# Substitutions in a minibinder against UPF0102 protein Pan189_17250

The target is the UPF0102 protein Pan189_17250 from Planctomycetota.

Target sequence: MLRGLVNRVFGNRGERAAARFLKARGLRIIARQYRSQLGEVDLIADDHGTIAFVEVKARRSWDKGHPAEAVTAAKRRQLTRIAISYLKQRNWLDRPSRFDVISVTWPEGAKRPQIDYYPNAFEPTGIDGMYS

Starting binder sequence: MSKRSLRRLYGMNADEIREELKKKVEKMFKHGMISESRKIAFLKVIDKASDKSIYEVYKIFLEHKGSRMLLIILLKDLEKKL

The two are predicted to dock like this:
């Protein structure tokens, strides 16, 4: 019954490529496509005791989309709320944590994607009413 | 400060709390959570902020189980007010 709910599309090539990249760098993937009432986080990883909340930006070379760009203020606030809730649920609020961005681009004809990794890409934000 | 009775929170006065918060800021930098420039700014904020603000920050920090992310948010907000 619950198998279909857990089996969300991890078929996104970009997220799989990002997860492999992080593992190759020694991080342990804790969660993929983490969903909560506050929103979604693409990857959550443990980097030798530091919890990294990772936003994956997957693009094809022909997409009309913009180049990999900074995470919006609204998204940063959303991710901060999700991260605090996630850490609280696990009694990890006092652990080091950060927000990372991975850009995955598939150049035409390439077997492997181009990966740009931005560790600690932005700081926590969005404190209005979060702790009163 | 001259006429006020010395306020304590969890058995600590404001200056003791400032020292504890500075230790947390140093650890956050050591663990890569903040840049060096951010560390320097936070250390300044802790020194410059009123005793009342320092007590409020520390109280919220402890009430949220020593959340490092929340401490960053609190110190950034305090910096904006200065």
């Amino acid at each position: 019954m619950l198998r279909g709910l857990v089996n969300r599309v991890f078929g996104n090539r970009g997220e799989r490529a990002a997860a492999r990249f992080l593992k190759a760098r020694g991080l342990r993937i804790i969660a993929r496509q983490y969903r909560s009432q506050l929103g979604e986080v693409d990857l959550i990883a443990d980097d030798h005791g530091t919890i990294a909340f990772v936003e994956v930006k997957a693009r094809r070379s022909w997409d009309k989309g913009h180049p990999a760009e900074a995470v919006t203020a609204a998204k940063r606030r959303q991710l901060t709320r999700i991260a605090i809730s996630y850490l609280k649920q696990r009694n990890w609020l006092d652990r080091p944590s950060r927000f990372d961005v991975i850009s995955v681009t598939w150049p035409e004809g390439a077997k492997r994607p181009q990966i740009d990794y931005y560790p600690n890409a932005f700081e926590p934000t969005g404190i209005d009413g979060m702790y009163s | 400060m001259s006429k006020r009775s010395l306020r304590r929170l969890y058995g600590m006065n404001a200056d003791e709390i400032r020292e504890e918060l500075k230790k947390k800021v140093e650890k956050m930098f050591k663990h890569g959570m903040i840049s060096e420039s951010r560390k320097i700014a936070f250390l300044k904020v802790i020194d410059k902020a009123s005793d009342k603000s320092i007590y409020e920050v520390y109280k919220i920090f402890l009430e949220h189980k020593g959340s490092r992310m929340l401490l960053i948010i609190l110190l950034k907000d305090l910096e904006k007010k200065l």

All structures and changes in binding described here are computed predictions, not laboratory measurements.

## H64K + M69F

With H64K + M69F, the predicted interaction is severely undermined relative to the starting design. Binder M69, in helix 5, sits among target F53, A83, I84, S97, F99 and P124. F69 adds target L87 and R98, but binder R68 comes off target P96, and loop residue 64 loses its packing on target Y131. A rigid ring may fit this pocket poorly, although neither substitution is tested alone.

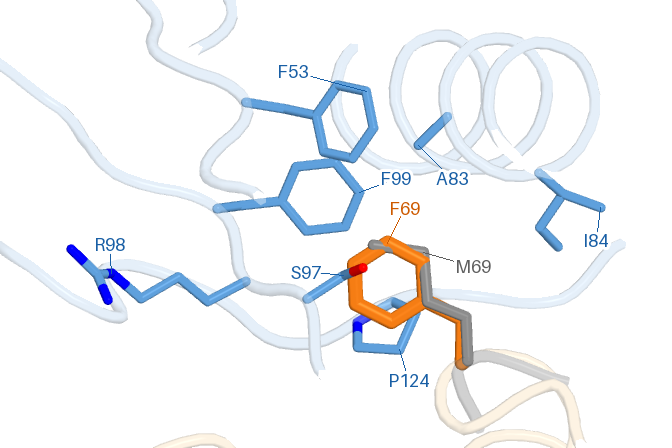
M69F near target F53, I84, F99 and P124, with the old side chain gray, the new one orange and target residues blue. Throughout, dashed lines are the polar contacts of just the one model drawn; the description keeps to bonds found in a majority of the models.

## H64L + M69Y

For H64L + M69Y, predicted binding deteriorates sharply versus the starting design. No reliable pose emerges, so the new contacts are unknown. Tyrosine's bulk and hydroxyl may suit the largely nonpolar pocket less well than flexible methionine.

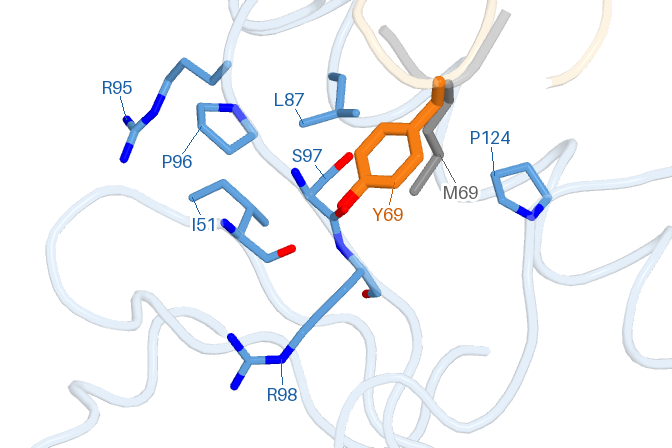
M69Y overlaid on the earlier pose, near target L87, P96, S97 and P124.

## H64Y + D77Q

The H64Y + D77Q variant shows greatly reduced predicted binding. Binder Y64 gives up histidine's packing on target Y131 and only grazes target L93, while binder residue 77 stays at the fringe of Y131. These small contact changes do not explain so large a loss.

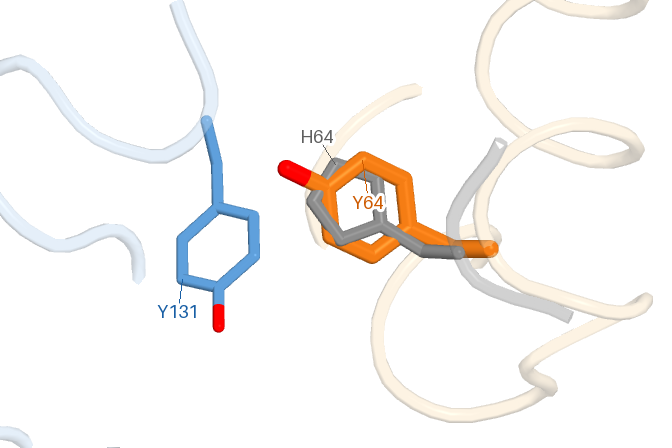
H64Y beside target Y131.

## H31D + K76R

H31D + K76R is roughly neutral for predicted binding, so the starting design is retained. Binder D31, in helix 2, still rests on target P96. In helix 5, R76 preserves lysine's positive charge, its salt bridge to target E123 and its hydrogen bond to the target P124 backbone.

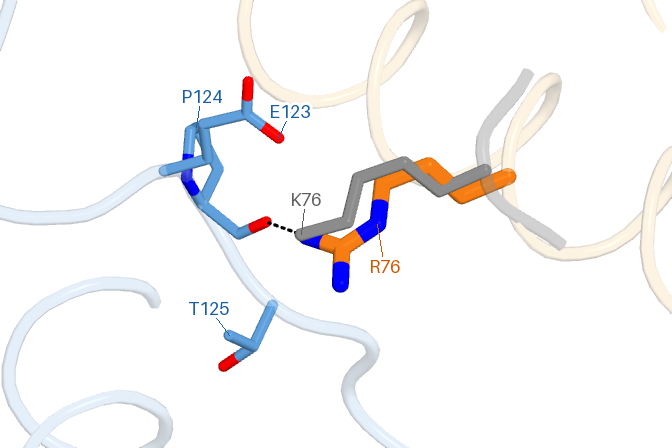
K76R with target E123, P124 and T125.

## S67E + I72K

Modeling suggests that S67E + I72K greatly loosens binding versus the starting design. Binder S67 originally lies against target L93, and I72 against target P124, but the variant cannot be placed reliably. Putting charges beside these nonpolar side chains is plausibly costly.

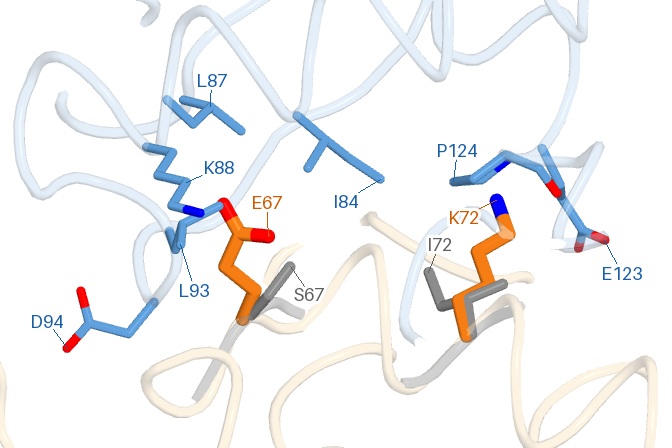
S67E + I72K overlaid on the earlier pose, near target L93, D94, E123 and P124.

## M33I + R38A + I60L + M69F

The predicted effect of M33I + R38A + I60L + M69F on binding is a large reduction, with no dependable pose. Alanine cannot keep binder R38's salt bridge to target E123. The other substitutions alter side chains facing target P96 and S97, Y131, and the pocket around F99, respectively, so the cause cannot be isolated.

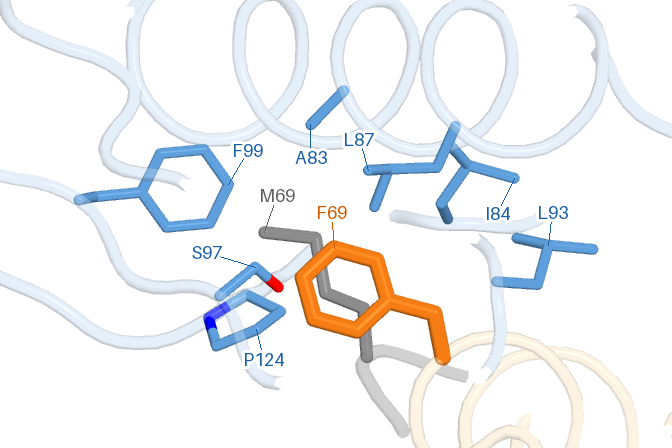
M69F among target A83, I84, F99 and P124.

## M33V + D77E

Due to M33V + D77E, the predicted interaction is strongly undermined, and the binder's placement is uncertain. Valine may be too short to replace binder loop residue M33 against target P96 and S97. Lengthening binder D77, which skims target Y131, could also contribute.

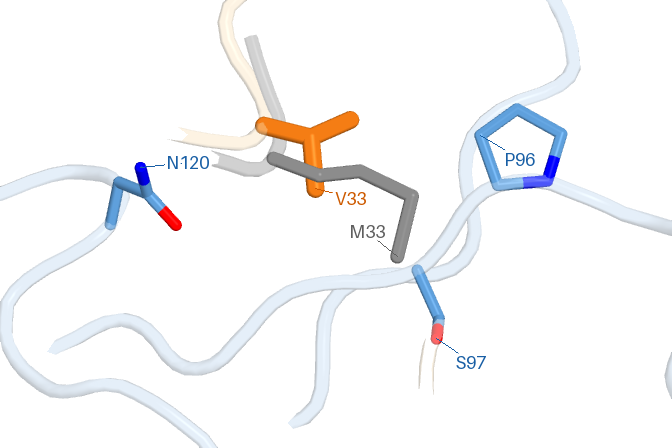
M33V with target P96, S97 and N120.

## H64N + R68W

With H64N + R68W, predicted binding improves over the starting design, making this the best design so far. Binder W68, in helix 5, keeps the hydrogen bonds to the target L93 and D94 backbones and extends the packing on D94 and P96 to R95. The broad indole may cover this target loop better than arginine, though its effect is not isolated. Binder N64 no longer lies against target Y131, so that contact appears dispensable here.

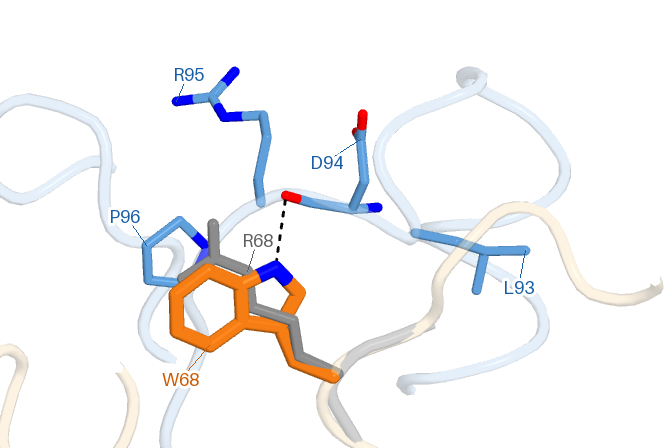
R68W against target L93, D94, R95 and P96.

## I34T + G66N + M69S + I73M

The I34T + G66N + M69S + I73M variant shows much weaker predicted binding than the best design so far, and no trustworthy pose. Binder I34 and G66 are peripheral, whereas I73 contacts target P124, T125, G126 and Y131. Small, polar serine probably leaves M69's pocket underfilled, and reshaping residue 73 may add to the loss.

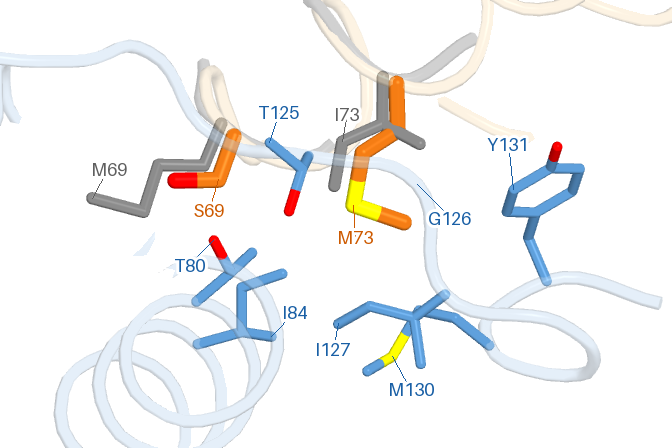
M69S + I73M overlaid on the earlier pose, near target I84, T125, G126 and Y131.

## G66H + L74F

G66H + L74F is about neutral for predicted binding and is not kept. Binder residue 66 still only brushes target L93 and D94, and F74 takes over leucine's contact with target Y131. Shifts elsewhere may cancel: binder L70 gains target I84, while M69 loses target F53 and S97, and I73 loses target G126.

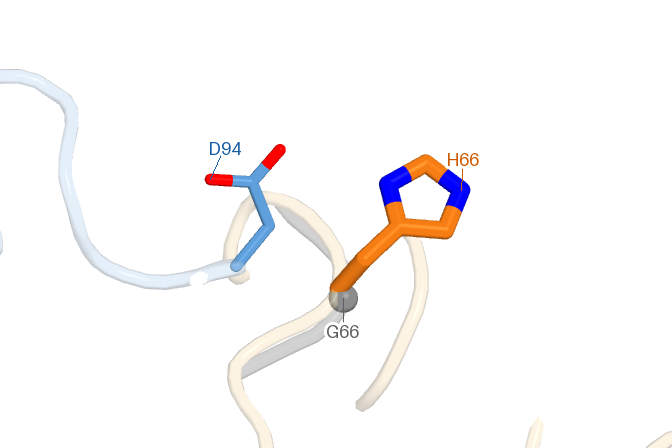
G66H beside target D94.

## I60R + I73S + L74V + D77E

Modeling suggests that I60R + I73S + L74V + D77E loosens binding substantially, leaving the pose unresolved. In the best design so far, all four binder residues meet target Y131, D77 through a hydrogen bond. Shrinking or charging the nonpolar ones may disrupt the surface that holds this ring.

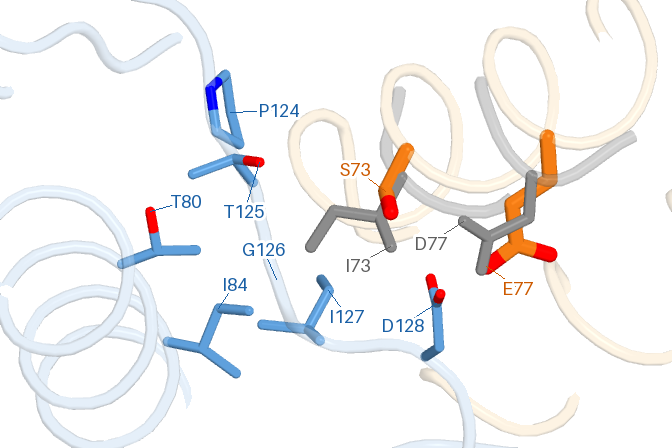
I73S + D77E near target P124, T125, G126 and D128.

## S67F + L70Q

The effect of S67F + L70Q on predicted binding is a steep reduction. Binder F67 keeps target L93 and adds I84, while Q70 trades target Y131 for M130. Binder M69 loses target F53 and I84, and K65 loses target L93. The new ring may crowd M69, or glutamine may be too polar to replace leucine.

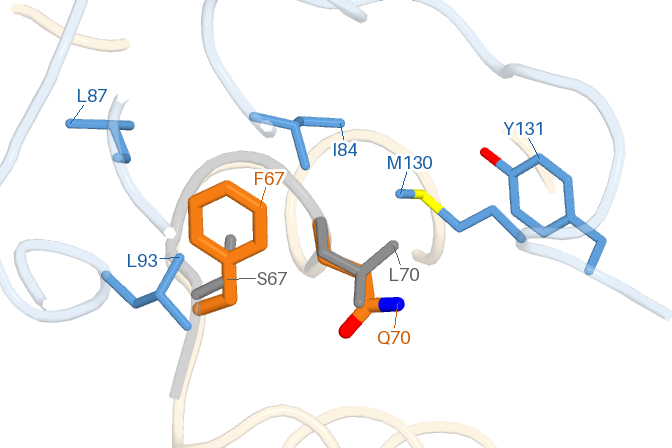
S67F + L70Q with target I84, L93, M130 and Y131.

## S5D + I60K + L74F + K76Q

With S5D + I60K + L74F + K76Q, the predicted interaction is reinforced, and all four substitutions carry forward. Binder Q76 replaces the salt bridge to target E123 with a hydrogen bond and still holds the target P124 backbone, suggesting that charge is unnecessary there. Binder F74 stays on target Y131, K60 withdraws from it, and residue 5 has no stable contact before or after. Binder L70 gains target I84, while K65 and M69 lose some packing. The contacts do not single out a source of the gain.

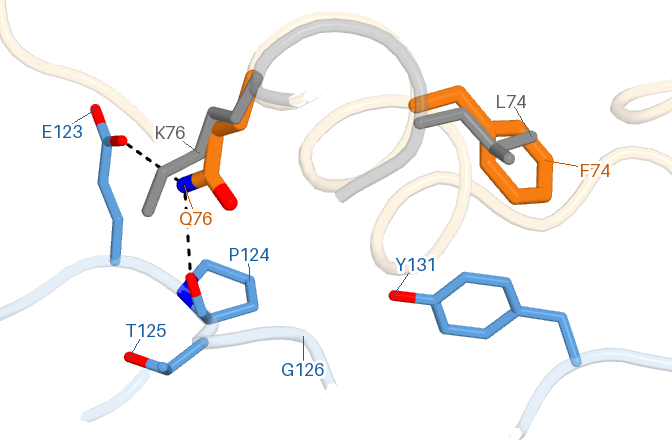
K76Q + L74F with target E123, P124 and Y131.

## S35T + G66H

For S35T + G66H, predicted binding improves over the best design so far, and both substitutions are kept. Both binder loop positions remain marginal, 35 near target N120 and 66 near target L93 and D94, but binder K65 regains L93. A change in loop shape is one possible explanation. G66H is also part of an earlier neutral pair, so the gain may depend on T35 or on the altered background.

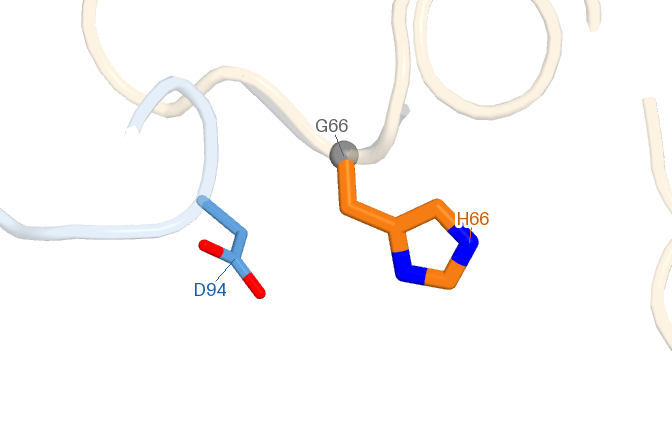
G66H next to target D94.

## R38G + K60F + I72A + D77T

The R38G + K60F + I72A + D77T variant shows sharply reduced predicted binding. Binder G38, in helix 3, loses the salt bridge to target E123, A72 scarcely reaches target P124, and T77 drops the hydrogen bond to target Y131. Binder M33, K65 and Q76 also lose contacts. New ones, from binder F60 to target Y131 and from binder I34 and T35 to target E123, apparently fail to compensate.

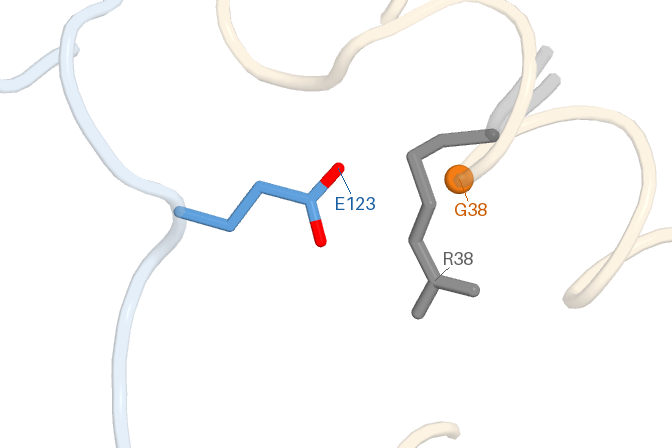
R38G beside target E123.

## G32L + K65Q

G32L + K65Q is essentially neutral for predicted binding and is not adopted. Binder L32 settles on target R98, which glycine only skirts, and Q65 preserves lysine's packing on target L93. Added hydrogen bonds, from binder H31 to target T50 and from binder N64 to the target S132 backbone, bring no clear benefit.

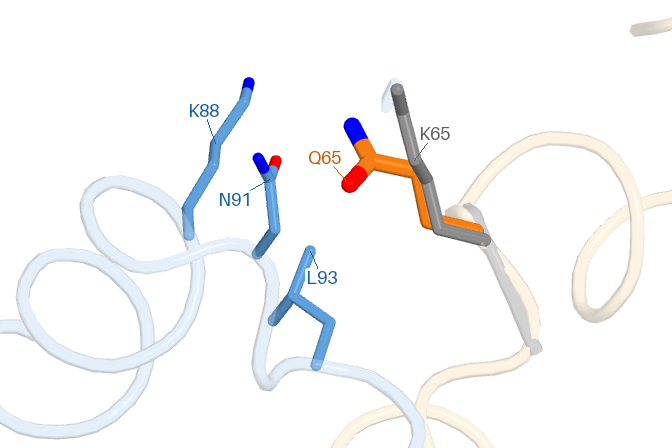
K65Q with target K88, N91 and L93.

## S5D + S35T + I60K + H64N + G66H + R68W + L74F + K76Q

The best design overall combines these substitutions. Its predicted binding is far better than that of the starting design, and its interface is modeled with confidence.

Final binder sequence: MSKRDLRRLYGMNADEIREELKKKVEKMFKHGMITESRKIAFLKVIDKASDKSIYEVYKKFLENKHSWMLLIIFLQDLEKKL

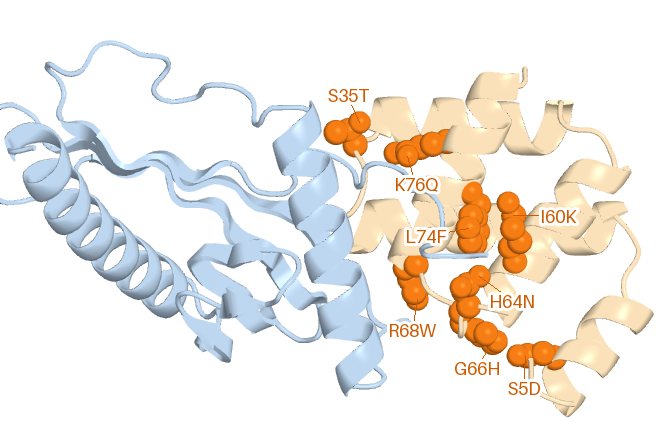
The final complex, with the target pale blue, the binder pale orange and the substituted side chains as orange spheres.

The predictions favor an interface carried by binder helix 5, although every variant combines substitutions, so individual preferences are inferred. They favor tryptophan at 68 against the target's L93–P96 loop, and flexible methionine at 69 among target A83, I84, F99 and P124. Sizable nonpolar side chains at binder 70, 72, 73 and 74 cover target I84, P124–G126 and Y131, while binder M33 covers target P96 and S97.

Around this core, the favored polar contacts are binder R38 and a hydrogen-bond donor at 76 facing target E123, and binder D77 facing target Y131. Binder positions 31, 32, 65 and 66 tolerate some change. The predictions argue against aromatic or small polar residues at 69, polar or shortened ones at 70, 72 and 73, bulky or charged ones at 67, and replacing M33, R38 or D77.